User: The target is an HTH araC/xylS-type domain-containing protein from Paenibacillus sp. Leaf72.

Target sequence: MGKIFQLQTREEIIHWFESKLFGPIIKLLSDNSKIQYVKIADRLMNMIHEQYDQEITLELYSKILNYHPVYLSRIFKREIGISFSDYLTDYRMKIAKVMLETTI

Starting nanobody, numbered sequentially: QVQLQESGGGLVQPGGSLRLSCAASGSVSSILGVGWYRQPPGKQREWVATILDSGRTNYADSVKGRFAISRDNAKNTVYLQMNDLKPEDTAVYYCNARLRYGSSWGQGTQVTVSS

The predicted pose of the binder on its target:
Amino acid sequence: MGKIFQLQTREEIIHWFESKLFGPIIKLLSDNSKIQYVKIADRLMNMIHEQYDQEITLELYSKILNYHPVYLSRIFKREIGISFSDYLTDYRMKIAKVMLETTI
Amino acid sequence: QVQLQESGGGLVQPGGSLRLSCAASGSVSSILGVGWYRQPPGKQREWVATILDSGRTNYADSVKGRFAISRDNAKNTVYLQMNDLKPEDTAVYYCNARLRYGSSWGQGTQVTVSS
Repeated sequence: MGKIFQLQTREEIIHWFESKLFGPIIKLLSDNSKIQYVKIADRLMNMIHEQYDQEITLELYSKILNYHPVYLSRIFKREIGISFSDYLTDYRMKIAKVMLETTI
Repeated sequence: QVQLQESGGGLVQPGGSLRLSCAASGSVSSILGVGWYRQPPGKQREWVATILDSGRTNYADSVKGRFAISRDNAKNTVYLQMNDLKPEDTAVYYCNARLRYGSSWGQGTQVTVSS
């Protein structure tokens, strides 16, 4: 009887921690991580739009932002849906087309 | 100064189809690309599909082969064709227009796939 109650009580205590304490903490940490991912993706996008005419790479931006290049690549694709290199290529082609249409 | 309006959501049975629309107005020539995102109940918003001004597209692995994104430039509208819908596709779907600085979000349209 006592051991059965203690086991059930222990499992109930563990469940309480998981649902009432750890659950809200995990949600808070997850929300902060999403905000950081959006900020990083926005910074990369701004850098592309400002510096498209220069030689730019994720390795260069990794040093500026103090993140590993693989991490930046993953974040960019997760938030934007297109790889960094493909987006840069498409943006450069868009700008080149506009310049040809306005200068010719 | 880009406004987006989603439409086409609704209730559908598993295996069914819906087509979402994202109609853009305002400074539409400034749009660099449009993405579809979804927020399942009690979860974070997640990326679904993207179409760039160039026409390049990509899809999340969870929807690849079932969803198709397309664009009608004459109507300034981007579509998301959703086929073979599953209960896990239940979410509020948002479109996002990427601008040179920042982005613009629509208000969202509910998609519910009930088993």

Every structure and binding outcome here is a computed prediction, not a measurement.

Is changing the binder's serine 54 to tryptophan and asparagine 58 to leucine harmful or helpful?

Model: Very harmful, the prediction suggests. Originally, Ser54 hydrogen-bonds to the target's Asp90, and Asn58 to its Gly81 backbone. This design cannot be placed reliably, so blaming those bonds is only an inference.

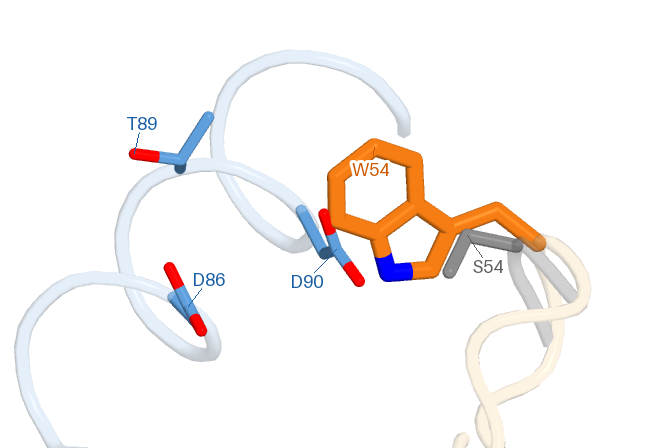
Serine 54 (gray) to tryptophan (orange), overlaid on the earlier pose, with target Asp86, Thr89 and Asp90 in blue. Each close-up shows one of several predicted models, with close polar atoms joined by dashes; the text follows the consensus of the predictions, so the two can differ.

User: Is changing leucine 52 to tyrosine and arginine 100 to asparagine likely to strengthen binding?

Model: No, predicted binding weakens greatly. Leu52 lies against the target's Ile82, Tyr87 and Asp90, and Arg100 against its His49. Tyrosine might crowd that patch, but the new arrangement is uncertain.

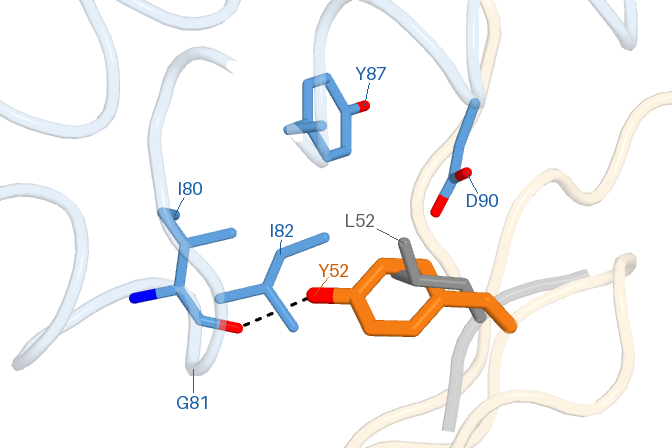
Leucine 52 to tyrosine, with target Ile82, Tyr87 and Asp90.

User: Does changing arginine 100 to aspartate and tyrosine 101 to glycine improve on the parent sequence, the best so far?

Model: No, modelled binding declines. Asp100 keeps the backbone hydrogen bond to target His49 and adds a bond to Tyr91, but no longer rests against His49. Gly101 loses tyrosine's faint contact with target Asn46 and Glu50, and may loosen the loop.

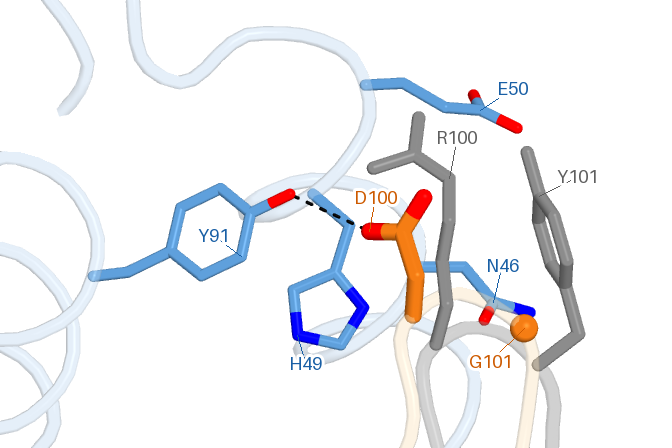
Arginine 100 to aspartate and tyrosine 101 to glycine, with target Asn46, His49, Glu50 and Tyr91.

User: Up, down, or flat: binding after leucine 32 to phenylalanine and arginine 56 to isoleucine?

Model: Down, by prediction. Phe32 trades target His49 for Ile95. Ile56 only grazes target Ile82, forfeiting arginine's salt bridges to Asp86 and Asp90, a loss that may outweigh new backbone hydrogen bonds elsewhere.

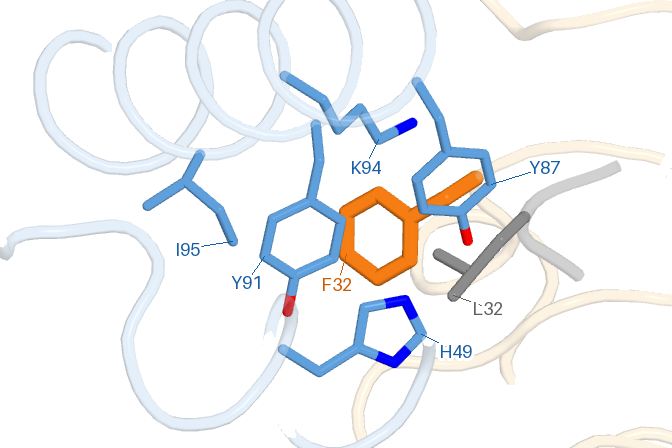
Leucine 32 to phenylalanine, with target His49, Tyr91, Lys94 and Ile95.

User: Which direction does binding move with arginine 98 to asparagine and arginine 100 to glutamine?

Model: Sharply downward, as computed. Arg98 pairs with the target's Asp42 and leans on its Met45, while Arg100 meets its His49. The shorter, neutral replacements may cover less surface, though no dependable complex emerges.

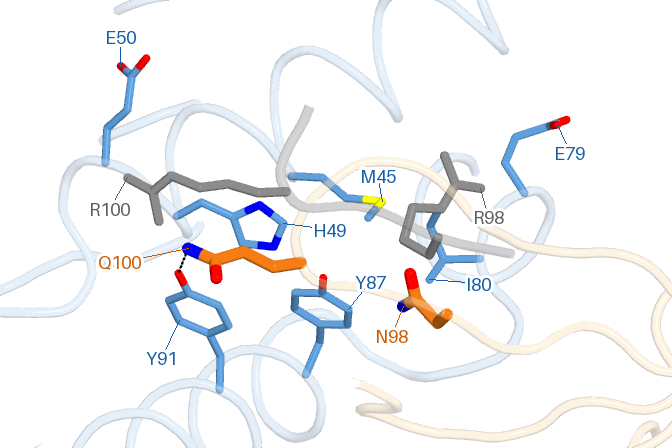
Arginine 98 to asparagine and arginine 100 to glutamine, with target Met45 and His49.

User: Which direction does affinity move with arginine 56 to asparagine and arginine 98 to leucine?

Model: Predicted affinity falls steeply. The new contacts are unresolved, but neither replacement can form the arginines' salt bridges to target Asp86, Asp90 and Asp42, which plausibly matters.

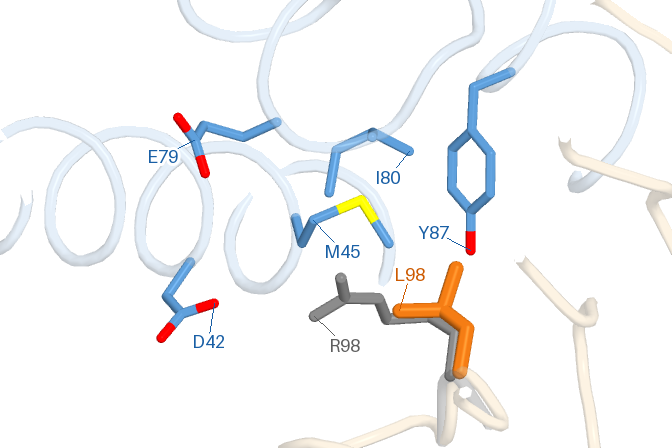
Arginine 98 to leucine, with target Asp42 and Met45.

User: Is changing aspartate 53 to glutamate and arginine 100 to histidine harmful or helpful?

Model: Very harmful, apparently, in the model. Glu53 retains the salt bridge to target Lys94, and His100 keeps the contacts with target His49 while adding a hydrogen bond to Tyr91. The binder's Thr50 and Ser54 lose some packing, but the contacts hardly explain so large a drop.

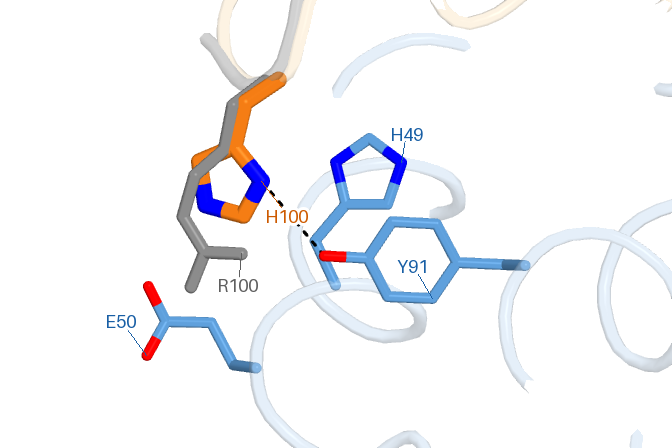
Arginine 100 to histidine, with target His49, Glu50 and Tyr91.

User: Is changing serine 54 to asparagine and arginine 100 to valine likely to strengthen binding?

Model: No, it is expected to weaken it severely. Asparagine may fit less well than serine beside target Asp90, and valine may lack arginine's reach along target His49. No trustworthy structure confirms either idea.

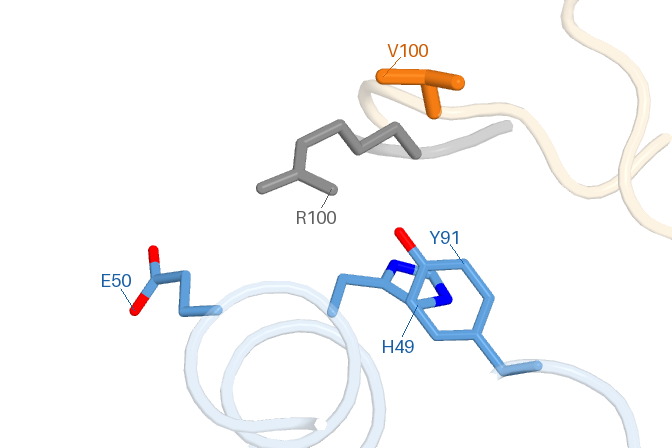
Arginine 100 to valine, overlaid on the earlier pose, with target His49, Glu50 and Tyr91.

User: Compared with the parent sequence, does changing leucine 32 to valine and serine 103 to asparagine improve binding?

Model: Yes, predicted binding improves, and both changes carry forward. Val32 keeps target Tyr91 and exchanges His49 and Lys94 for Tyr87. Asn103 brushes target Asp42, where serine had no lasting contact. Compact valine may suit the two aromatic rings, but either change could be responsible.

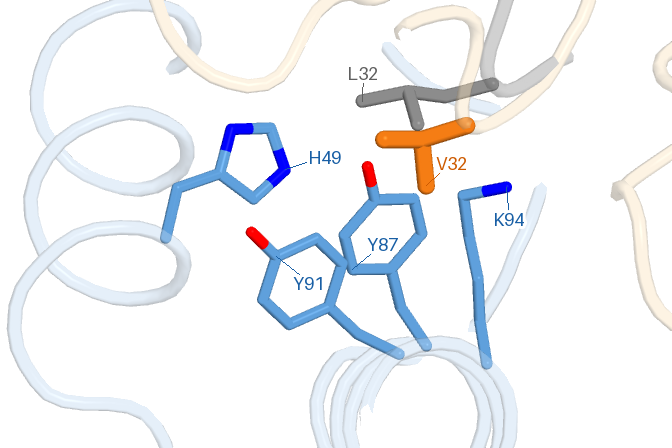
Leucine 32 to valine, with target His49, Tyr87, Tyr91 and Lys94.

User: Up, down, or flat: binding after valine 32 to leucine and leucine 52 to valine?

Model: Far down, as modelled, with no reliable placement. Restoring Leu32 may disturb valine's fit against target Tyr87 and Tyr91, while the shorter Val52 may miss leucine's target partners, Ile82, Tyr87 and Asp90.

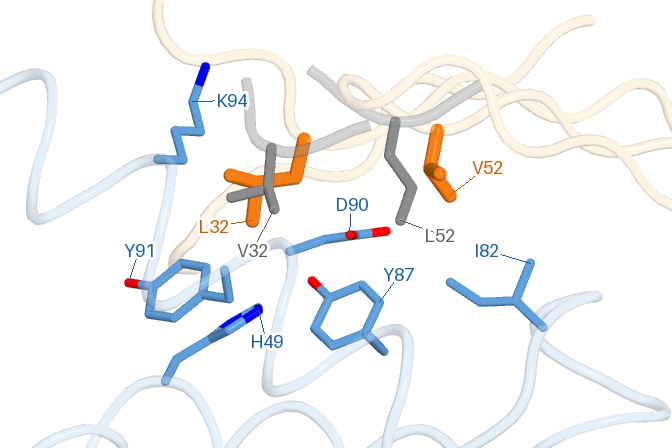
Valine 32 to leucine and leucine 52 to valine, with target Ile82, Tyr87 and Tyr91.

User: Which direction does binding move with leucine 99 to arginine and arginine 100 to tyrosine?

Model: Steeply downward, by prediction. Both original residues hydrogen-bond to target His49 through their backbones. New side chains could reshape that loop, but their positions remain uncertain.

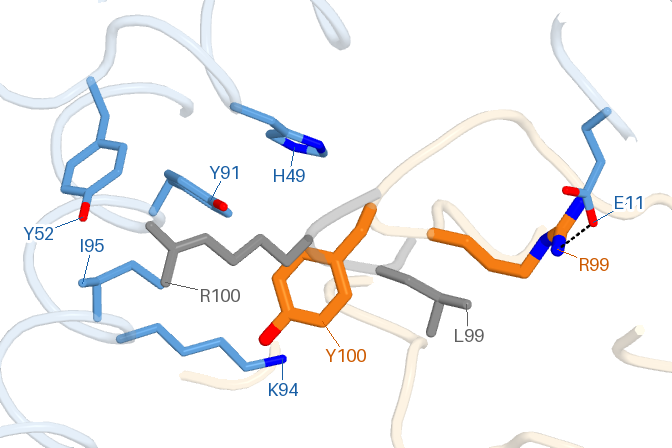
Leucine 99 to arginine and arginine 100 to tyrosine, with target His49, Tyr52 and Tyr91.

User: Which direction does affinity move with threonine 50 to leucine and arginine 98 to lysine?

Model: Nowhere much; computed affinity is about level, so the parent sequence stays. Leu50 still touches target Ile82 but loses the hydrogen bond to Ile80. Lys98 keeps target Met45 without the Asp42 salt bridge. A new backbone bond from Gly102 to target Asn46 may help compensate.

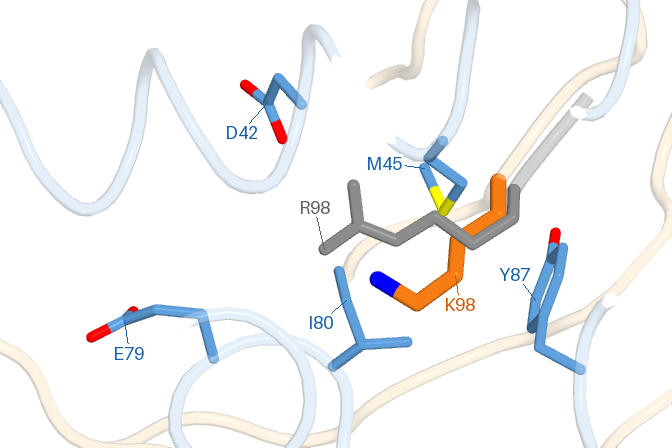
Arginine 98 to lysine, with target Asp42 and Met45.

User: Is changing serine 54 to asparagine and asparagine 58 to tyrosine harmful or helpful?

Model: It is predicted to be very harmful. Larger side chains may disrupt the hydrogen bonds to target Asp90 and Gly81, although the modelled complex is too doubtful to tell.

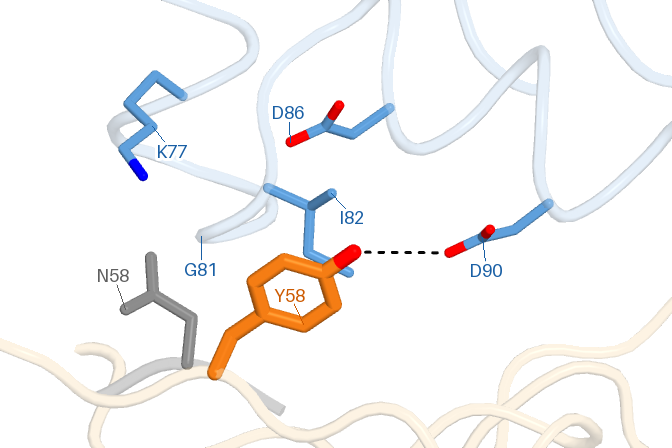
Asparagine 58 to tyrosine, with target Lys77, Gly81 and Ile82.

User: Is changing threonine 50 to proline and serine 54 to aspartate likely to strengthen binding?

Model: No, expected binding is far weaker, and the geometry is unsettled. Proline lacks threonine's hydroxyl for bonding to the target's Ile80 backbone and may distort the strand. Asp54 could repel target Asp90, serine's former partner.

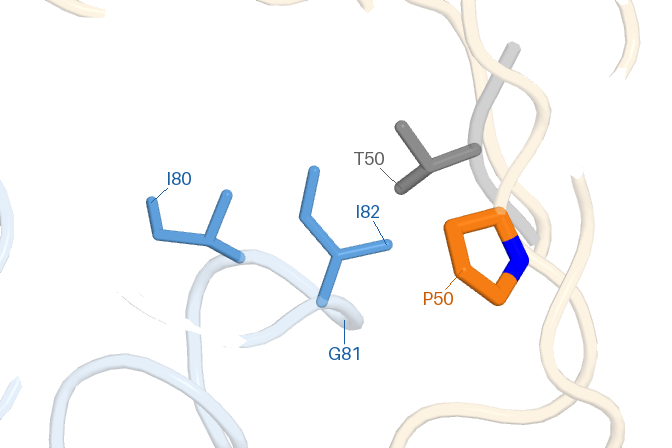
Threonine 50 to proline, with target Ile80, Gly81 and Ile82.

User: Does changing glycine 33 to tyrosine and arginine 98 to tryptophan improve on the parent sequence?

Model: Yes, modelled binding improves, making this the parent sequence. Where glycine had no stable contact, Tyr33 nestles against target Met45, Ile80 and Tyr87 and hydrogen-bonds to the Ile80 backbone. Trp98 gives up the salt bridge but spreads across target Asp42, Met45, Asn46 and His49. Both rings plausibly bury more surface, though their contributions cannot be separated.

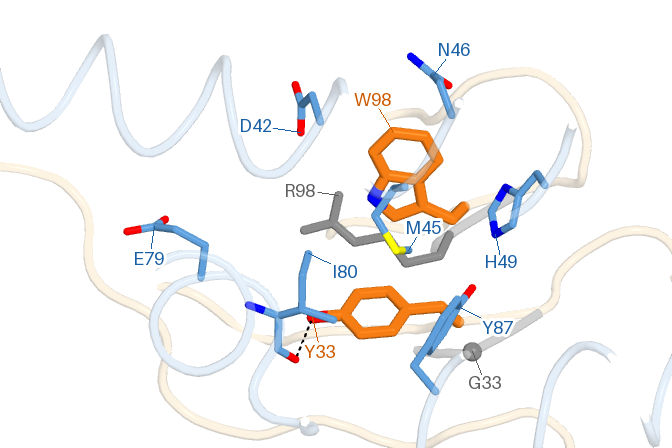
Glycine 33 to tyrosine and arginine 98 to tryptophan, with target Met45, His49, Ile80 and Tyr87.

User: Up, down, or flat: binding after valine 32 to isoleucine and aspartate 53 to glutamate?

Model: Far down, as computed. In the current parent sequence, Val32 touches target Tyr91 and Lys94; Ile32 touches Tyr91 and His49. Glu53 preserves the bridge to target Lys94, while Tyr33 loses target Met45. The added bulk may shift the fit, but these modest differences explain little.

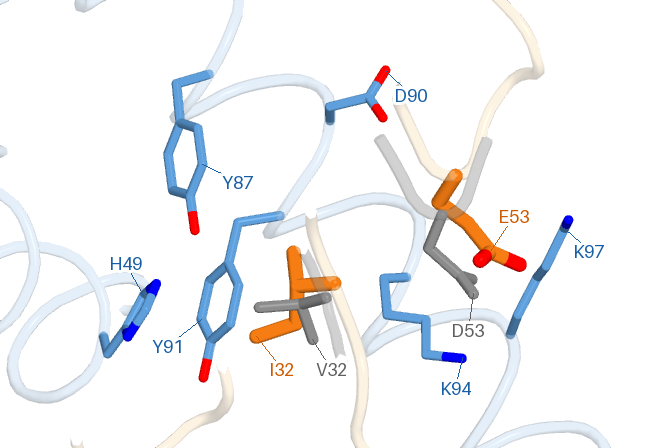
Valine 32 to isoleucine and aspartate 53 to glutamate, with target His49, Tyr91 and Lys94.

User: Which direction does binding move with threonine 57 to isoleucine and leucine 99 to tyrosine?

Model: Upward, by prediction, and both changes are kept. Position 57 makes no persistent contact either way, and Tyr99 retains leucine's backbone bond to target His49. The benefit may be indirect: Ser29 gains a backbone hydrogen bond to target Lys94, Arg100 bonds to target Tyr52, and Ser54 settles against target Asp90 again.

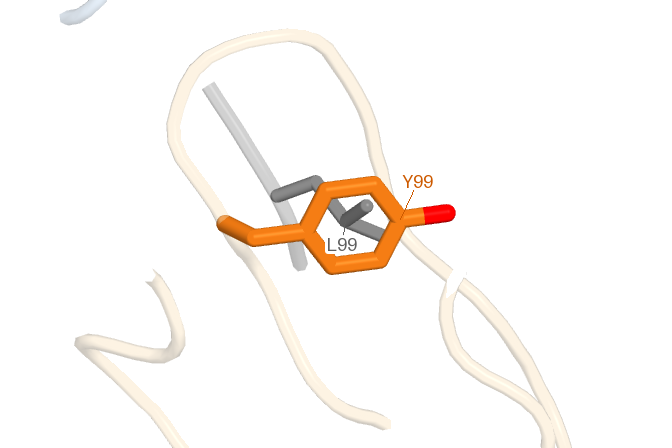
Leucine 99 to tyrosine, with no target residue near enough to draw.

User: Which design is best overall?

Model: The one just described, predicted to bind far better than the start. It carries Val32, Tyr33, Ile57, Trp98, Tyr99 and Asn103.

Final sequence: QVQLQESGGGLVQPGGSLRLSCAASGSVSSIVYVGWYRQPPGKQREWVATILDSGRINYADSVKGRFAISRDNAKNTVYLQMNDLKPEDTAVYYCNAWYRYGNSWGQGTQVTVSS

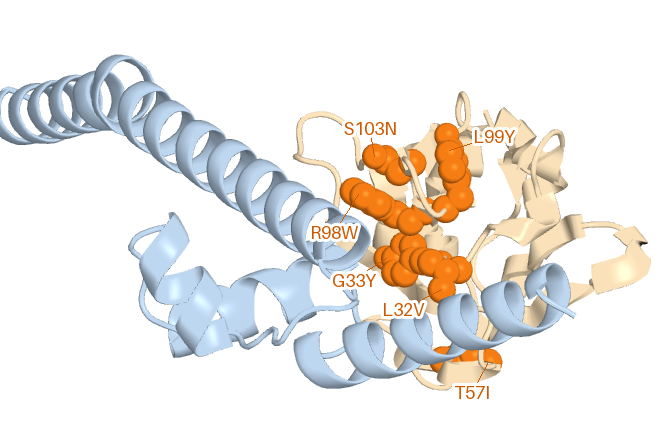
The final complex, with the target pale blue, the binder pale orange and the changed side chains as orange spheres.

User: What does this target want from a binder?

Model: The predictions favor aromatic rings at binder positions 33 and 98, covering the target's Met45, His49, Ile80 and Tyr87. Beside them, they favor compact Val32 against target Tyr91, and Leu52 against target Ile82 and Tyr87.

They also favor matched charges, with Arg56 facing target Asp86 and Asp90, and Asp53 facing target Lys94. Small polar Thr50, Ser54 and Asn58 supply hydrogen bonds, while the backbones of Tyr99 and Arg100 hold target His49.

Every design replacing Leu52, Asp53, Ser54, Arg56, Asn58 or Arg100 fares worse, even with a substitution as mild as aspartate to glutamate. Because the changes come in pairs, individual blame is uncertain, but the predictions favor keeping those residues and avoiding extra bulk at positions 32 and 54.